# Side-chain swaps in an antibody Fv modelled against a bacterial aldolase

The binder covers a mostly helical surface of the target, where histidines and positively charged side chains lie beside small hydrophobic patches. The target is 2,4-dihydroxyhept-2-ene-1,7-dioic acid aldolase from Pseudomonadales, possibly a single domain of it.

Target sequence: MRPRRKPVQPRARRCASKEASLKASPEHGSEFLTLAANTTVVTENPSRLINRLCKHWGHKFPVRHDEREGEIQLGIGHCRLAVVEAGLEVSVAGESAEQLQQLQQVVADHLKRMASDEILDFSWRP

Starting antibody Fv: VH: QVQLVQSGAEVKKPGASVKVSCKAFGYTFTDYIIHWVRQAPGQGLEWVGWIVPNSGNTNYAQKFQGRVTMTRDTSISTAYMELSRLRSDDTAVYYCAREDLFSDAMVIWGQGTMVTVSS VL: DIQMTQSPSSVSASVGDRVTIACRASESISSYLNWYQQRPGKAPQLLIYAASKLQSGVPSRFSGSGSGTDFTLTINSLQPEDFATYYCQQDFLPPLTFGGGTKLEIK

In silico complex, binder last:
Amino acid sequence: MRPRRKPVQPRARRCASKEASLKASPEHGSEFLTLAANTTVVTENPSRLINRLCKHWGHKFPVRHDEREGEIQLGIGHCRLAVVEAGLEVSVAGESAEQLQQLQQVVADHLKRMASDEILDFSWRP
Amino acid sequence: QVQLVQSGAEVKKPGASVKVSCKAFGYTFTDYIIHWVRQAPGQGLEWVGWIVPNSGNTNYAQKFQGRVTMTRDTSISTAYMELSRLRSDDTAVYYCAREDLFSDAMVIWGQGTMVTVSS
Amino acid sequence: DIQMTQSPSSVSASVGDRVTIACRASESISSYLNWYQQRPGKAPQLLIYAASKLQSGVPSRFSGSGSGTDFTLTINSLQPEDFATYYCQQDFLPPLTFGGGTKLEIK
Repeated sequence: MRPRRKPVQPRARRCASKEASLKASPEHGSEFLTLAANTTVVTENPSRLINRLCKHWGHKFPVRHDEREGEIQLGIGHCRLAVVEAGLEVSVAGESAEQLQQLQQVVADHLKRMASDEILDFSWRP
Repeated sequence: QVQLVQSGAEVKKPGASVKVSCKAFGYTFTDYIIHWVRQAPGQGLEWVGWIVPNSGNTNYAQKFQGRVTMTRDTSISTAYMELSRLRSDDTAVYYCAREDLFSDAMVIWGQGTMVTVSS
Repeated sequence: DIQMTQSPSSVSASVGDRVTIACRASESISSYLNWYQQRPGKAPQLLIYAASKLQSGVPSRFSGSGSGTDFTLTINSLQPEDFATYYCQQDFLPPLTFGGGTKLEIK
């Protein structure tokens, strides 16, 4: 192991909110992402929403997905999508409360755009 | 304040190359995609491509593939667009623009760089 | 590639008029449609995103509608400062594409 430098969290001004790009990595887990929120979205076709969102963002960001799961490395944090019994489980993680709130808004809005005939409800929880 | 400032006007001969810079101020450069859009005199807007500053990944319109290269230097918060093998119909104003993550739209625009290609 | 067809290419109208500009995508783009205003000699400015959402600072006389392939920008109660060229643009999939523009001239 390399010398354990402090988790690469600190910027000079805001030690608690470091490096979005280092923070959101599905391959690294989320050791640097301390704030998360989740919602279960009732939908008739969760796989379609995963596919459409991941295709849209896959041109811009690192994405991997299949019929049951999606992972997106947004510039401001991380988004995971999974098919569950009730529909779609959506998870977002960011380094700051501001980034987390922005992730919640961005992801919910984009899913709503992909489901134009279906009303999606989002109730975010830690 | 958030802004994009571009390099100055360029005059080139056919066959040359041009490299336009776009320096970002007031935000975290690596968080947002930078687009390049051009406009020939009296004509409409034409998308050239984008760069994702964090990764350096690019996407180019097919008509520029093989002639355009978009790069960035994250240490100075600057994006670049280089267009090679210039011809007279490349004469245009070239804009950089920052994409807003929420809207997906190009919200912050540079002032534009006039590139003139003439014999 | 997704082609955007914009009509009319130009329109003349009087202050106070209601103007509509149409934009059609060659395939469905859901609501991933933006409208820009460009005044002579200036960079474009965003008016409408996501087909119908008004950008911050844009007057409420501007509105957008549509989804799928057919979209409309409406300017209610036209003002002198609305003399400009208007572009629709899709951002559903690359390559991103603009309509050909609609030049609005005030009589």

Numbering is sequential along each chain and follows no antibody scheme. Every structure and outcome here is a computed view of the interface, and none is a laboratory measurement. Each step alters the template, meaning the best design so far, and is compared with it.

## Step 1: heavy-chain F102->H and light-chain P94->N

Heavy-chain F102, in CDR-H3, rests against target Q105, V106 and D109, and its backbone hydrogen-bonds to target R113. Light-chain P94, in CDR-L3, lies against target H59. The predicted effect of the paired swaps on binding is unfavorable.

The variant has no reliable pose, so its contacts are unknown, and neither swap can be blamed alone.

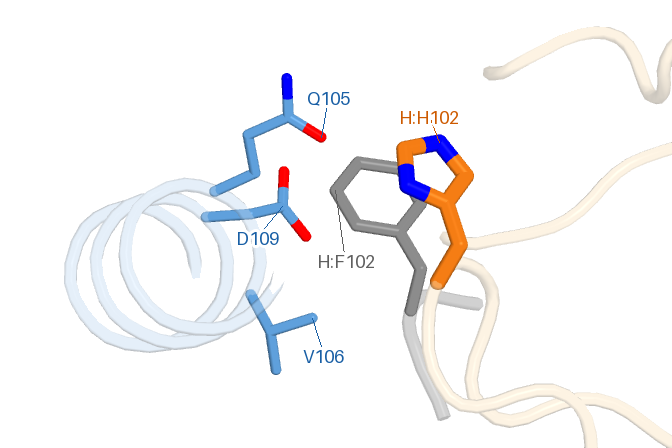
Heavy-chain F102->H is overlaid on the template's pose near target Q105, V106 and D109, with the old side chain gray, the new one orange and target residues blue. Dashes in these pictures mark polar contacts in a single prediction; the discussion ignores those that don't recur across predictions.

## Step 2: light-chain P94->L

Only the proline against target H59 changes here. Modelled binding by the leucine variant trails that of the template.

Again no dependable pose emerges. Proline restricts the backbone, so it may hold CDR-L3 in a shape that leucine does not maintain.

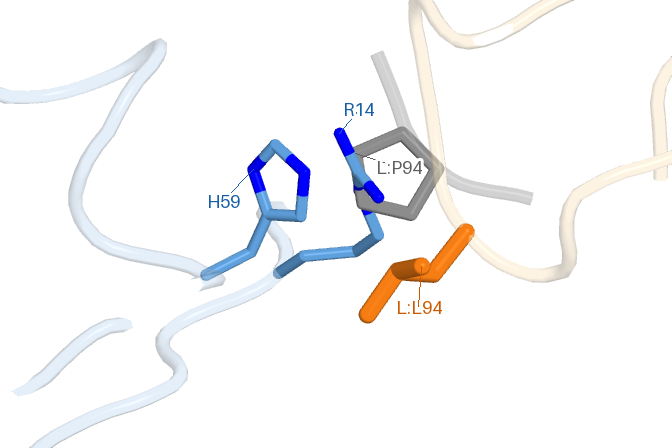
Light-chain P94->L is shown with target R14 and H59.

## Step 3: heavy-chain F102->K

Lysine replaces the ring that covers target Q105, V106 and D109. With this swap, the Fv is expected to bind about equally well, and the template is unchanged.

The ring's packing disappears, as does the contact of light-chain Y32 with target M114, but the backbone bond to target R113 survives. The backbone may matter more here than the ring.

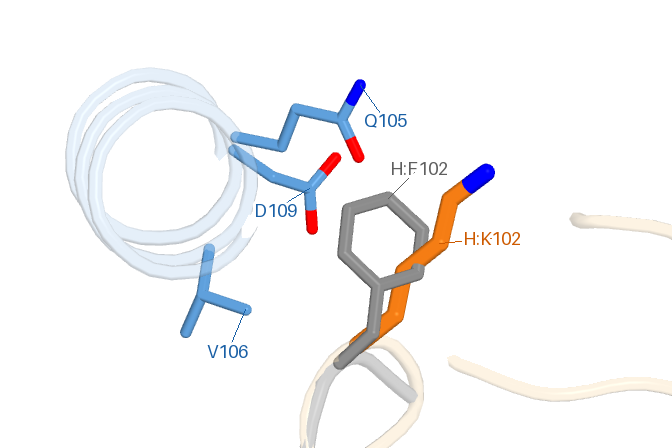
Heavy-chain F102->K is shown with target Q105, V106 and D109.

## Step 4: light-chain Y49->W

This framework tyrosine only grazes target R113. With tryptophan, predicted binding becomes neither stronger nor weaker, and the swap is not kept.

The larger ring settles against target R113, while light-chain K53 loses its salt bridge to target D109. The gain and loss plausibly cancel.

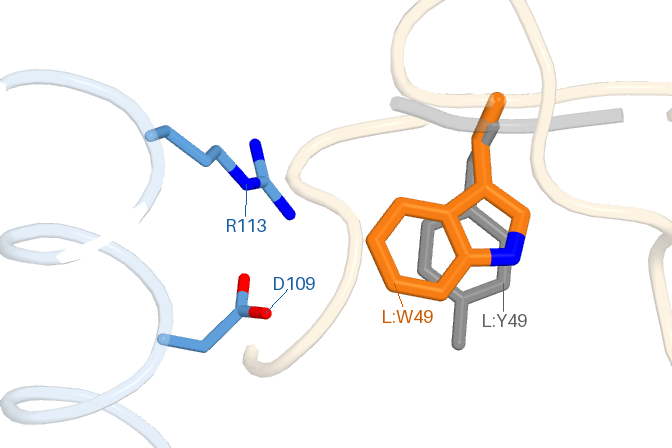
Light-chain Y49->W is shown with target D109 and R113.

## Step 5: heavy-chain D104->L

This CDR-H3 aspartate forms salt bridges with target K60 and R113, hydrogen-bonds to target H56 and H110, and also lies against H110. Computationally, the leucine variant binds less well than the template.

Leucine keeps only the packing against target H110. It resembles aspartate in size, so the loss probably reflects a need for a charged hydrogen-bond acceptor among these basic residues.

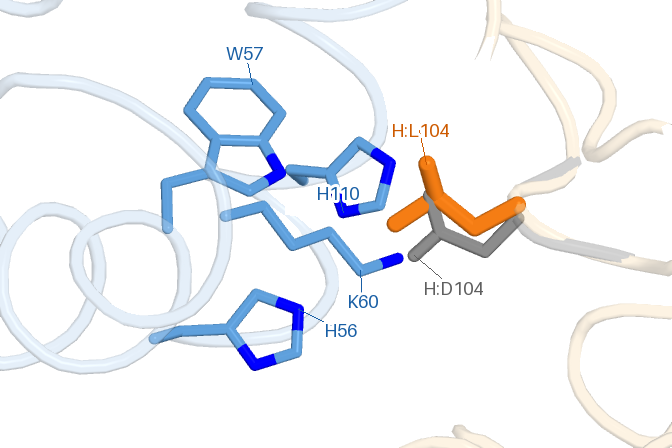
Heavy-chain D104->L is shown with target H56, W57, K60 and H110, with the old binder overlaid on the new pose.

## Step 6: heavy-chain I33->A and S103->I

Heavy-chain I33, in CDR-H1, leans on target K60, while heavy-chain S103, in CDR-H3, just reaches target R113. Together the swaps have an unfavorable predicted effect on binding.

The variant cannot be placed with confidence. Alanine may leave the hydrocarbon stem of target K60 less covered, but the two swaps are not separated.

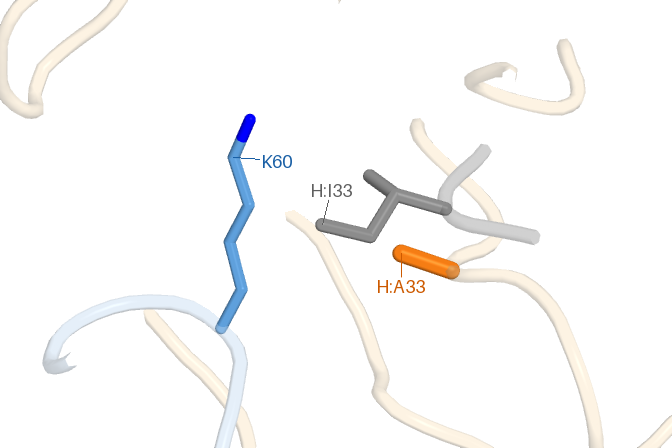
Heavy-chain I33->A is shown with target K60.

## Step 7: heavy-chain Y32->S and light-chain P94->N

Heavy-chain Y32, in CDR-H1, brushes target Q102, and light-chain P94 contacts target H59. Computed binding by the double variant falls short of the template's.

The pose shifts. The serine has no stable target contact, while the asparagine still meets target H59. Every replacement of the proline so far accompanies a decline, consistent with a role in loop shape, although the serine may contribute here.

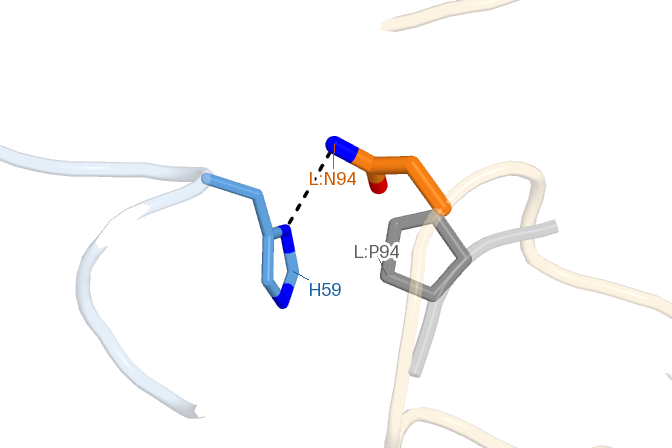
Light-chain P94->N is shown with target H59.

## Step 8: heavy-chain D31->N and F102->Y

Heavy-chain D31, in CDR-H1, skims target G75 and I76, and heavy-chain F102 covers target Q105, V106 and D109. With both swaps, the Fv is predicted to bind better, and this variant becomes the template.

The asparagine packs against target I76. The tyrosine retains contact with target Q105 and V106 and the backbone bond to R113, though heavy-chain D104 loses its salt bridge to target K60. A neutral amide may suit a hydrophobic neighbor better than a carboxylate does, but neither swap is tested alone.

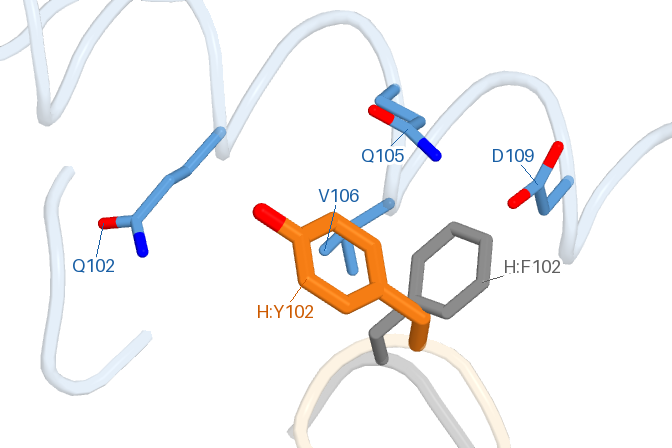
Heavy-chain F102->Y is shown with target Q102, Q105, V106 and D109.

## Step 9: heavy-chain Y102->K and light-chain P94->F

These swaps replace the tyrosine on target Q105 and V106 and the proline on target H59. Their expected effect is much weaker binding.

No trustworthy pose is available to explain the drop. Lysine is tolerated at this position in step 3, which casts suspicion on the proline swap, though the template differs and the two swaps may interact.

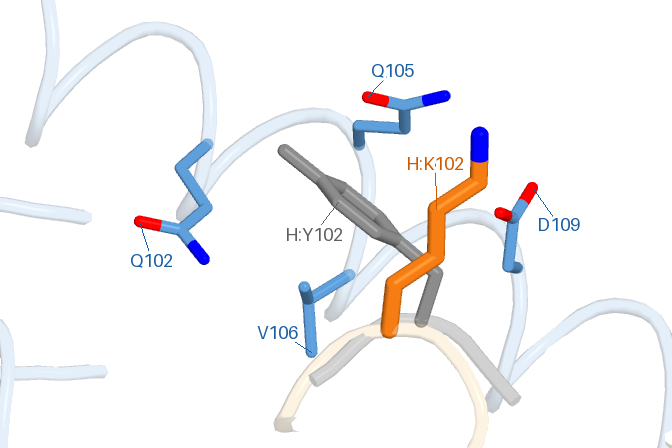
Heavy-chain Y102->K is shown with target Q102, Q105, V106 and D109.

## Step 10: heavy-chain V52->I

This CDR-H2 valine makes only marginal contact with target K60 and F61. Computationally, the isoleucine variant binds more favorably than the template and replaces it.

Isoleucine packs against target K60. Heavy-chain L101 gains contact with target F61 and V106, and heavy-chain Y102 gains a backbone bond to target H110. Meanwhile, heavy-chain N31 stops packing against target I76, and heavy-chain D104 loses its hydrogen bond to target H110 and its salt bridge to R113. The extra carbon probably fills a gap, although so much rearrangement leaves the cause uncertain.

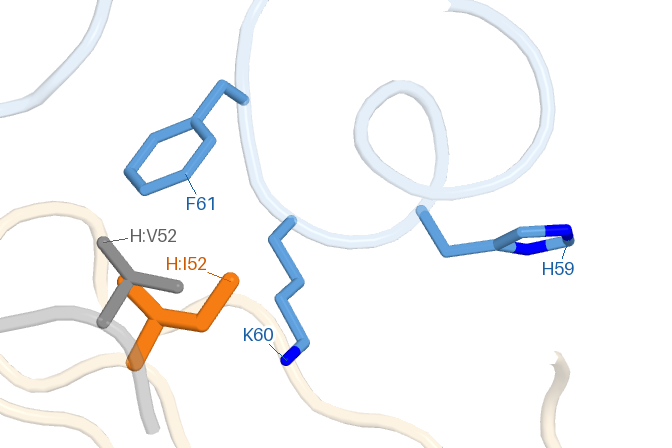
Heavy-chain V52->I is shown with target H59, K60 and F61.

## Step 11: light-chain Y32->M

This CDR-L1 tyrosine sits among target H56, H110, R113 and M114 and hydrogen-bonds to H110. The predicted effect of methionine on binding is favorable, and the swap joins the template.

Methionine keeps the contacts with target H56, R113 and M114 but leaves H110. Heavy-chain D104 regains its bonds to target H110 and R113, while heavy-chain Y102 loses its backbone bond to H110. Light-chain S28 adds a backbone bond to target R52. A slimmer, flexible side chain may give the aspartate room to reach its partners.

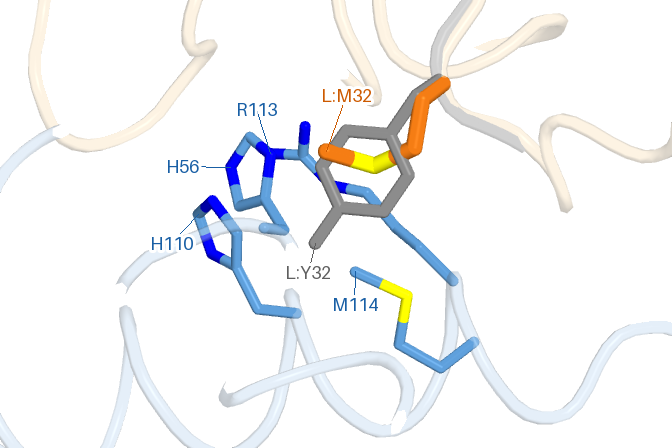
Light-chain Y32->M is shown with target H56, H110, R113 and M114, with the old binder overlaid on the new pose.

## Step 12: heavy-chain D104->G and light-chain M32->Y

Glycine replaces the aspartate that now engages target H56, K60, H110 and R113, and tyrosine replaces the methionine on target H56, R113 and M114. Modelled binding by this variant trails that of the template.

The pose moves, and glycine holds no lasting contact. Tyrosine recovers its earlier contacts, but heavy-chain L101 leaves target V106, and light-chain S28 and D91 lose backbone bonds to target R52 and H56, respectively. Steps 5 and 11 suggest that both swaps contribute.

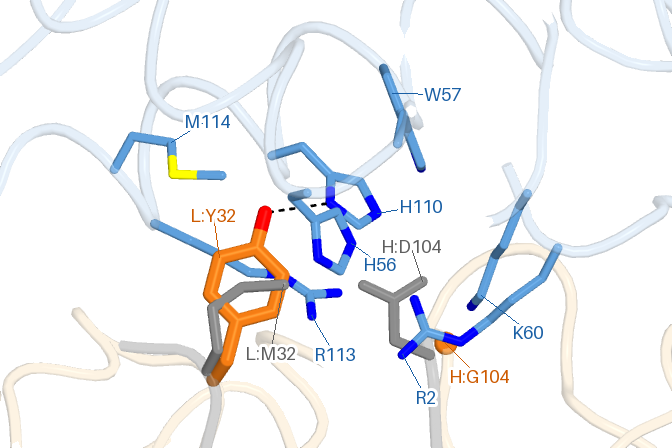
Light-chain M32->Y and heavy-chain D104->G are shown with target residues including H56, K60, H110, R113 and M114.

## Step 13: light-chain F92->L

This CDR-L3 phenylalanine spans target R52, H56 and M114, and its backbone bonds to H56. With leucine in its place, the Fv is expected to bind worse.

Leucine keeps the backbone bond but packs only against target M114, and light-chain S28 loses its bond to target R52. A broad, flat ring probably fits the arginine and histidine better than a branched chain does.

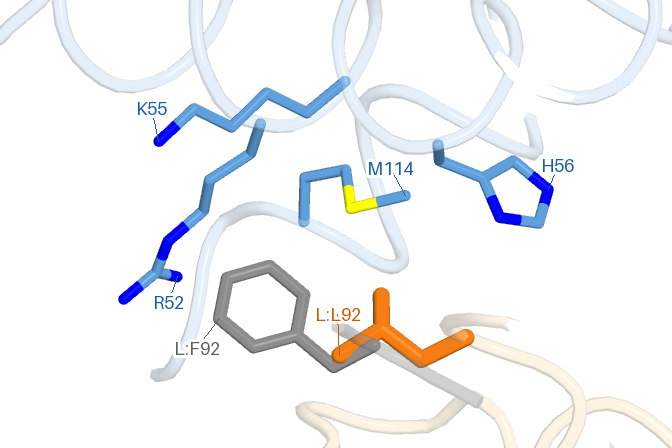
Light-chain F92->L is shown with target R52, K55, H56 and M114.

## Step 14: heavy-chain Y102->F

In the current template, this tyrosine lies on target Q105, V106 and D109. Removing its hydroxyl makes predicted binding neither stronger nor weaker, so tyrosine stays.

Phenylalanine preserves that packing and the backbone bond to target R113. The hydroxyl appears dispensable, which hints that heavy-chain D31->N matters in step 8, although the surroundings have since changed.

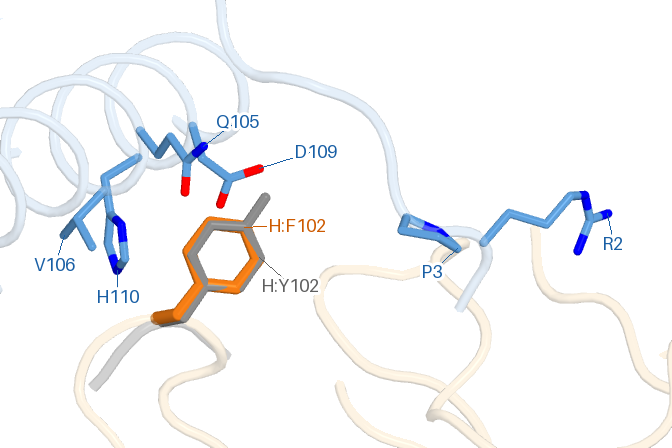
Heavy-chain Y102->F is shown with target residues including Q105, V106, D109 and H110.

## Step 15: heavy-chain N59->D

This CDR-H2 asparagine scarcely reaches target H59. Computationally, the aspartate variant binds comparably to the template and is not carried forward.

The contact remains glancing, so the added charge probably lies too far out to help.

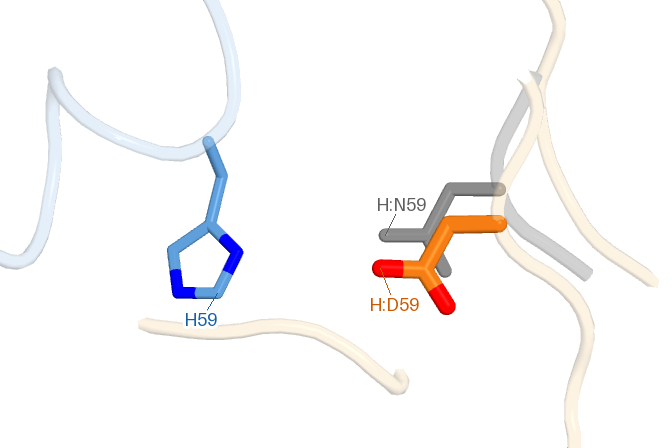
Heavy-chain N59->D is shown with target H59.

## Step 16: heavy-chain S103->R

This CDR-H3 serine now bonds to target R113 through its backbone. Arginine has essentially no predicted effect on binding, and serine is retained.

The same bond persists, and its independence from the side chain may explain why even a large, positive residue is tolerated.

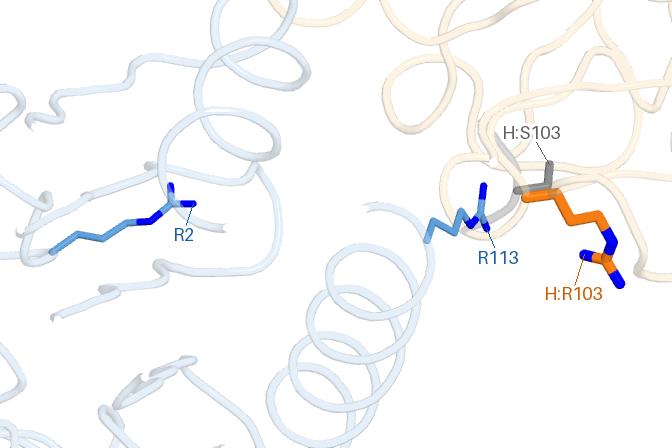
Heavy-chain S103->R is shown with target R2 and R113.

## Step 17: light-chain S28->Y

This CDR-L1 serine makes a backbone hydrogen bond to target R52. Modelled binding by the tyrosine variant falls below that of the template.

Tyrosine rests on target R52 and hydrogen-bonds to it and to target S116. However, light-chain S30 loses its hydrogen bond to that arginine, and light-chain F92 no longer packs against it. The new contacts apparently displace a better arrangement.

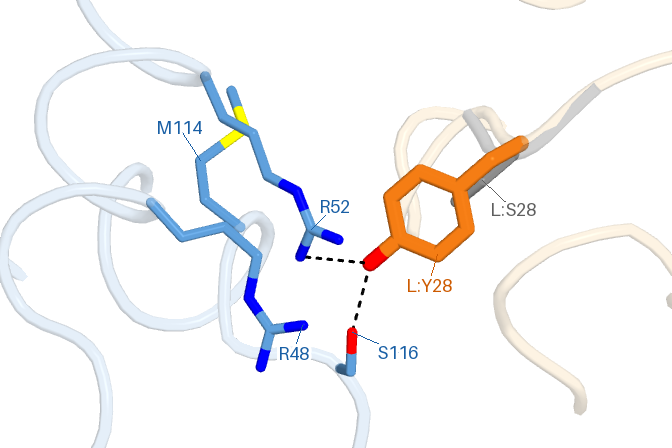
Light-chain S28->Y is shown with target R48, R52, M114 and S116.

## Heavy-chain D31->N, V52->I and F102->Y with light-chain Y32->M

The best design overall is the template from step 11. Its predicted binding is far better than that of the starting Fv, and its interface is modelled with confidence.

Final design: VH: QVQLVQSGAEVKKPGASVKVSCKAFGYTFTNYIIHWVRQAPGQGLEWVGWIIPNSGNTNYAQKFQGRVTMTRDTSISTAYMELSRLRSDDTAVYYCAREDLYSDAMVIWGQGTMVTVSS VL: DIQMTQSPSSVSASVGDRVTIACRASESISSMLNWYQQRPGKAPQLLIYAASKLQSGVPSRFSGSGSGTDFTLTINSLQPEDFATYYCQQDFLPPLTFGGGTKLEIK

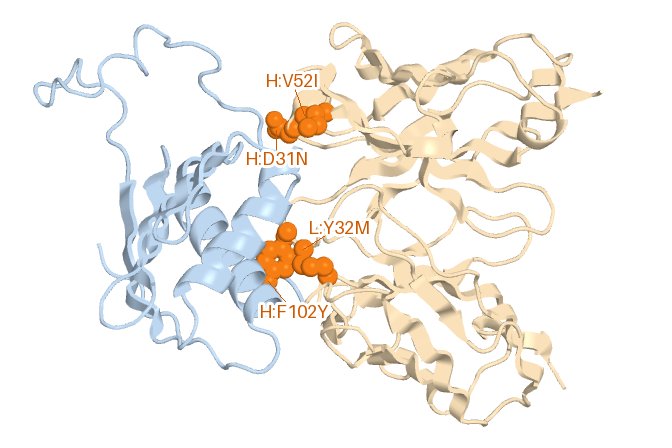
The whole final complex shows the target in pale blue and the binder in pale orange, with side chains that differ from the start as orange spheres.

The predictions favor a carboxylate at heavy-chain 104, facing target H56, K60, H110 and R113, with hydrophobic packing nearby. Heavy-chain I33, W50 and I52 surround target K60, which also pairs with heavy-chain E99, while heavy-chain L101 covers target F61, I76 and V106. Among these supporting positions, only heavy-chain 52 is tested alone, and there isoleucine is preferred to valine.

On the light chain, the predictions favor flexible methionine over tyrosine at 32, an aromatic ring at 92 across target R52, H56 and M114, and proline at 94 beside target H59. Heavy-chain 102 and 103 hold target R113 through the backbone and tolerate some very different side chains.

The swaps that the predictions argue against are those that remove the heavy-chain 104 carboxylate, replace light-chain P94, trade the light-chain F92 ring for leucine, or disturb the contacts around target R52 with a bulky residue at light-chain 28.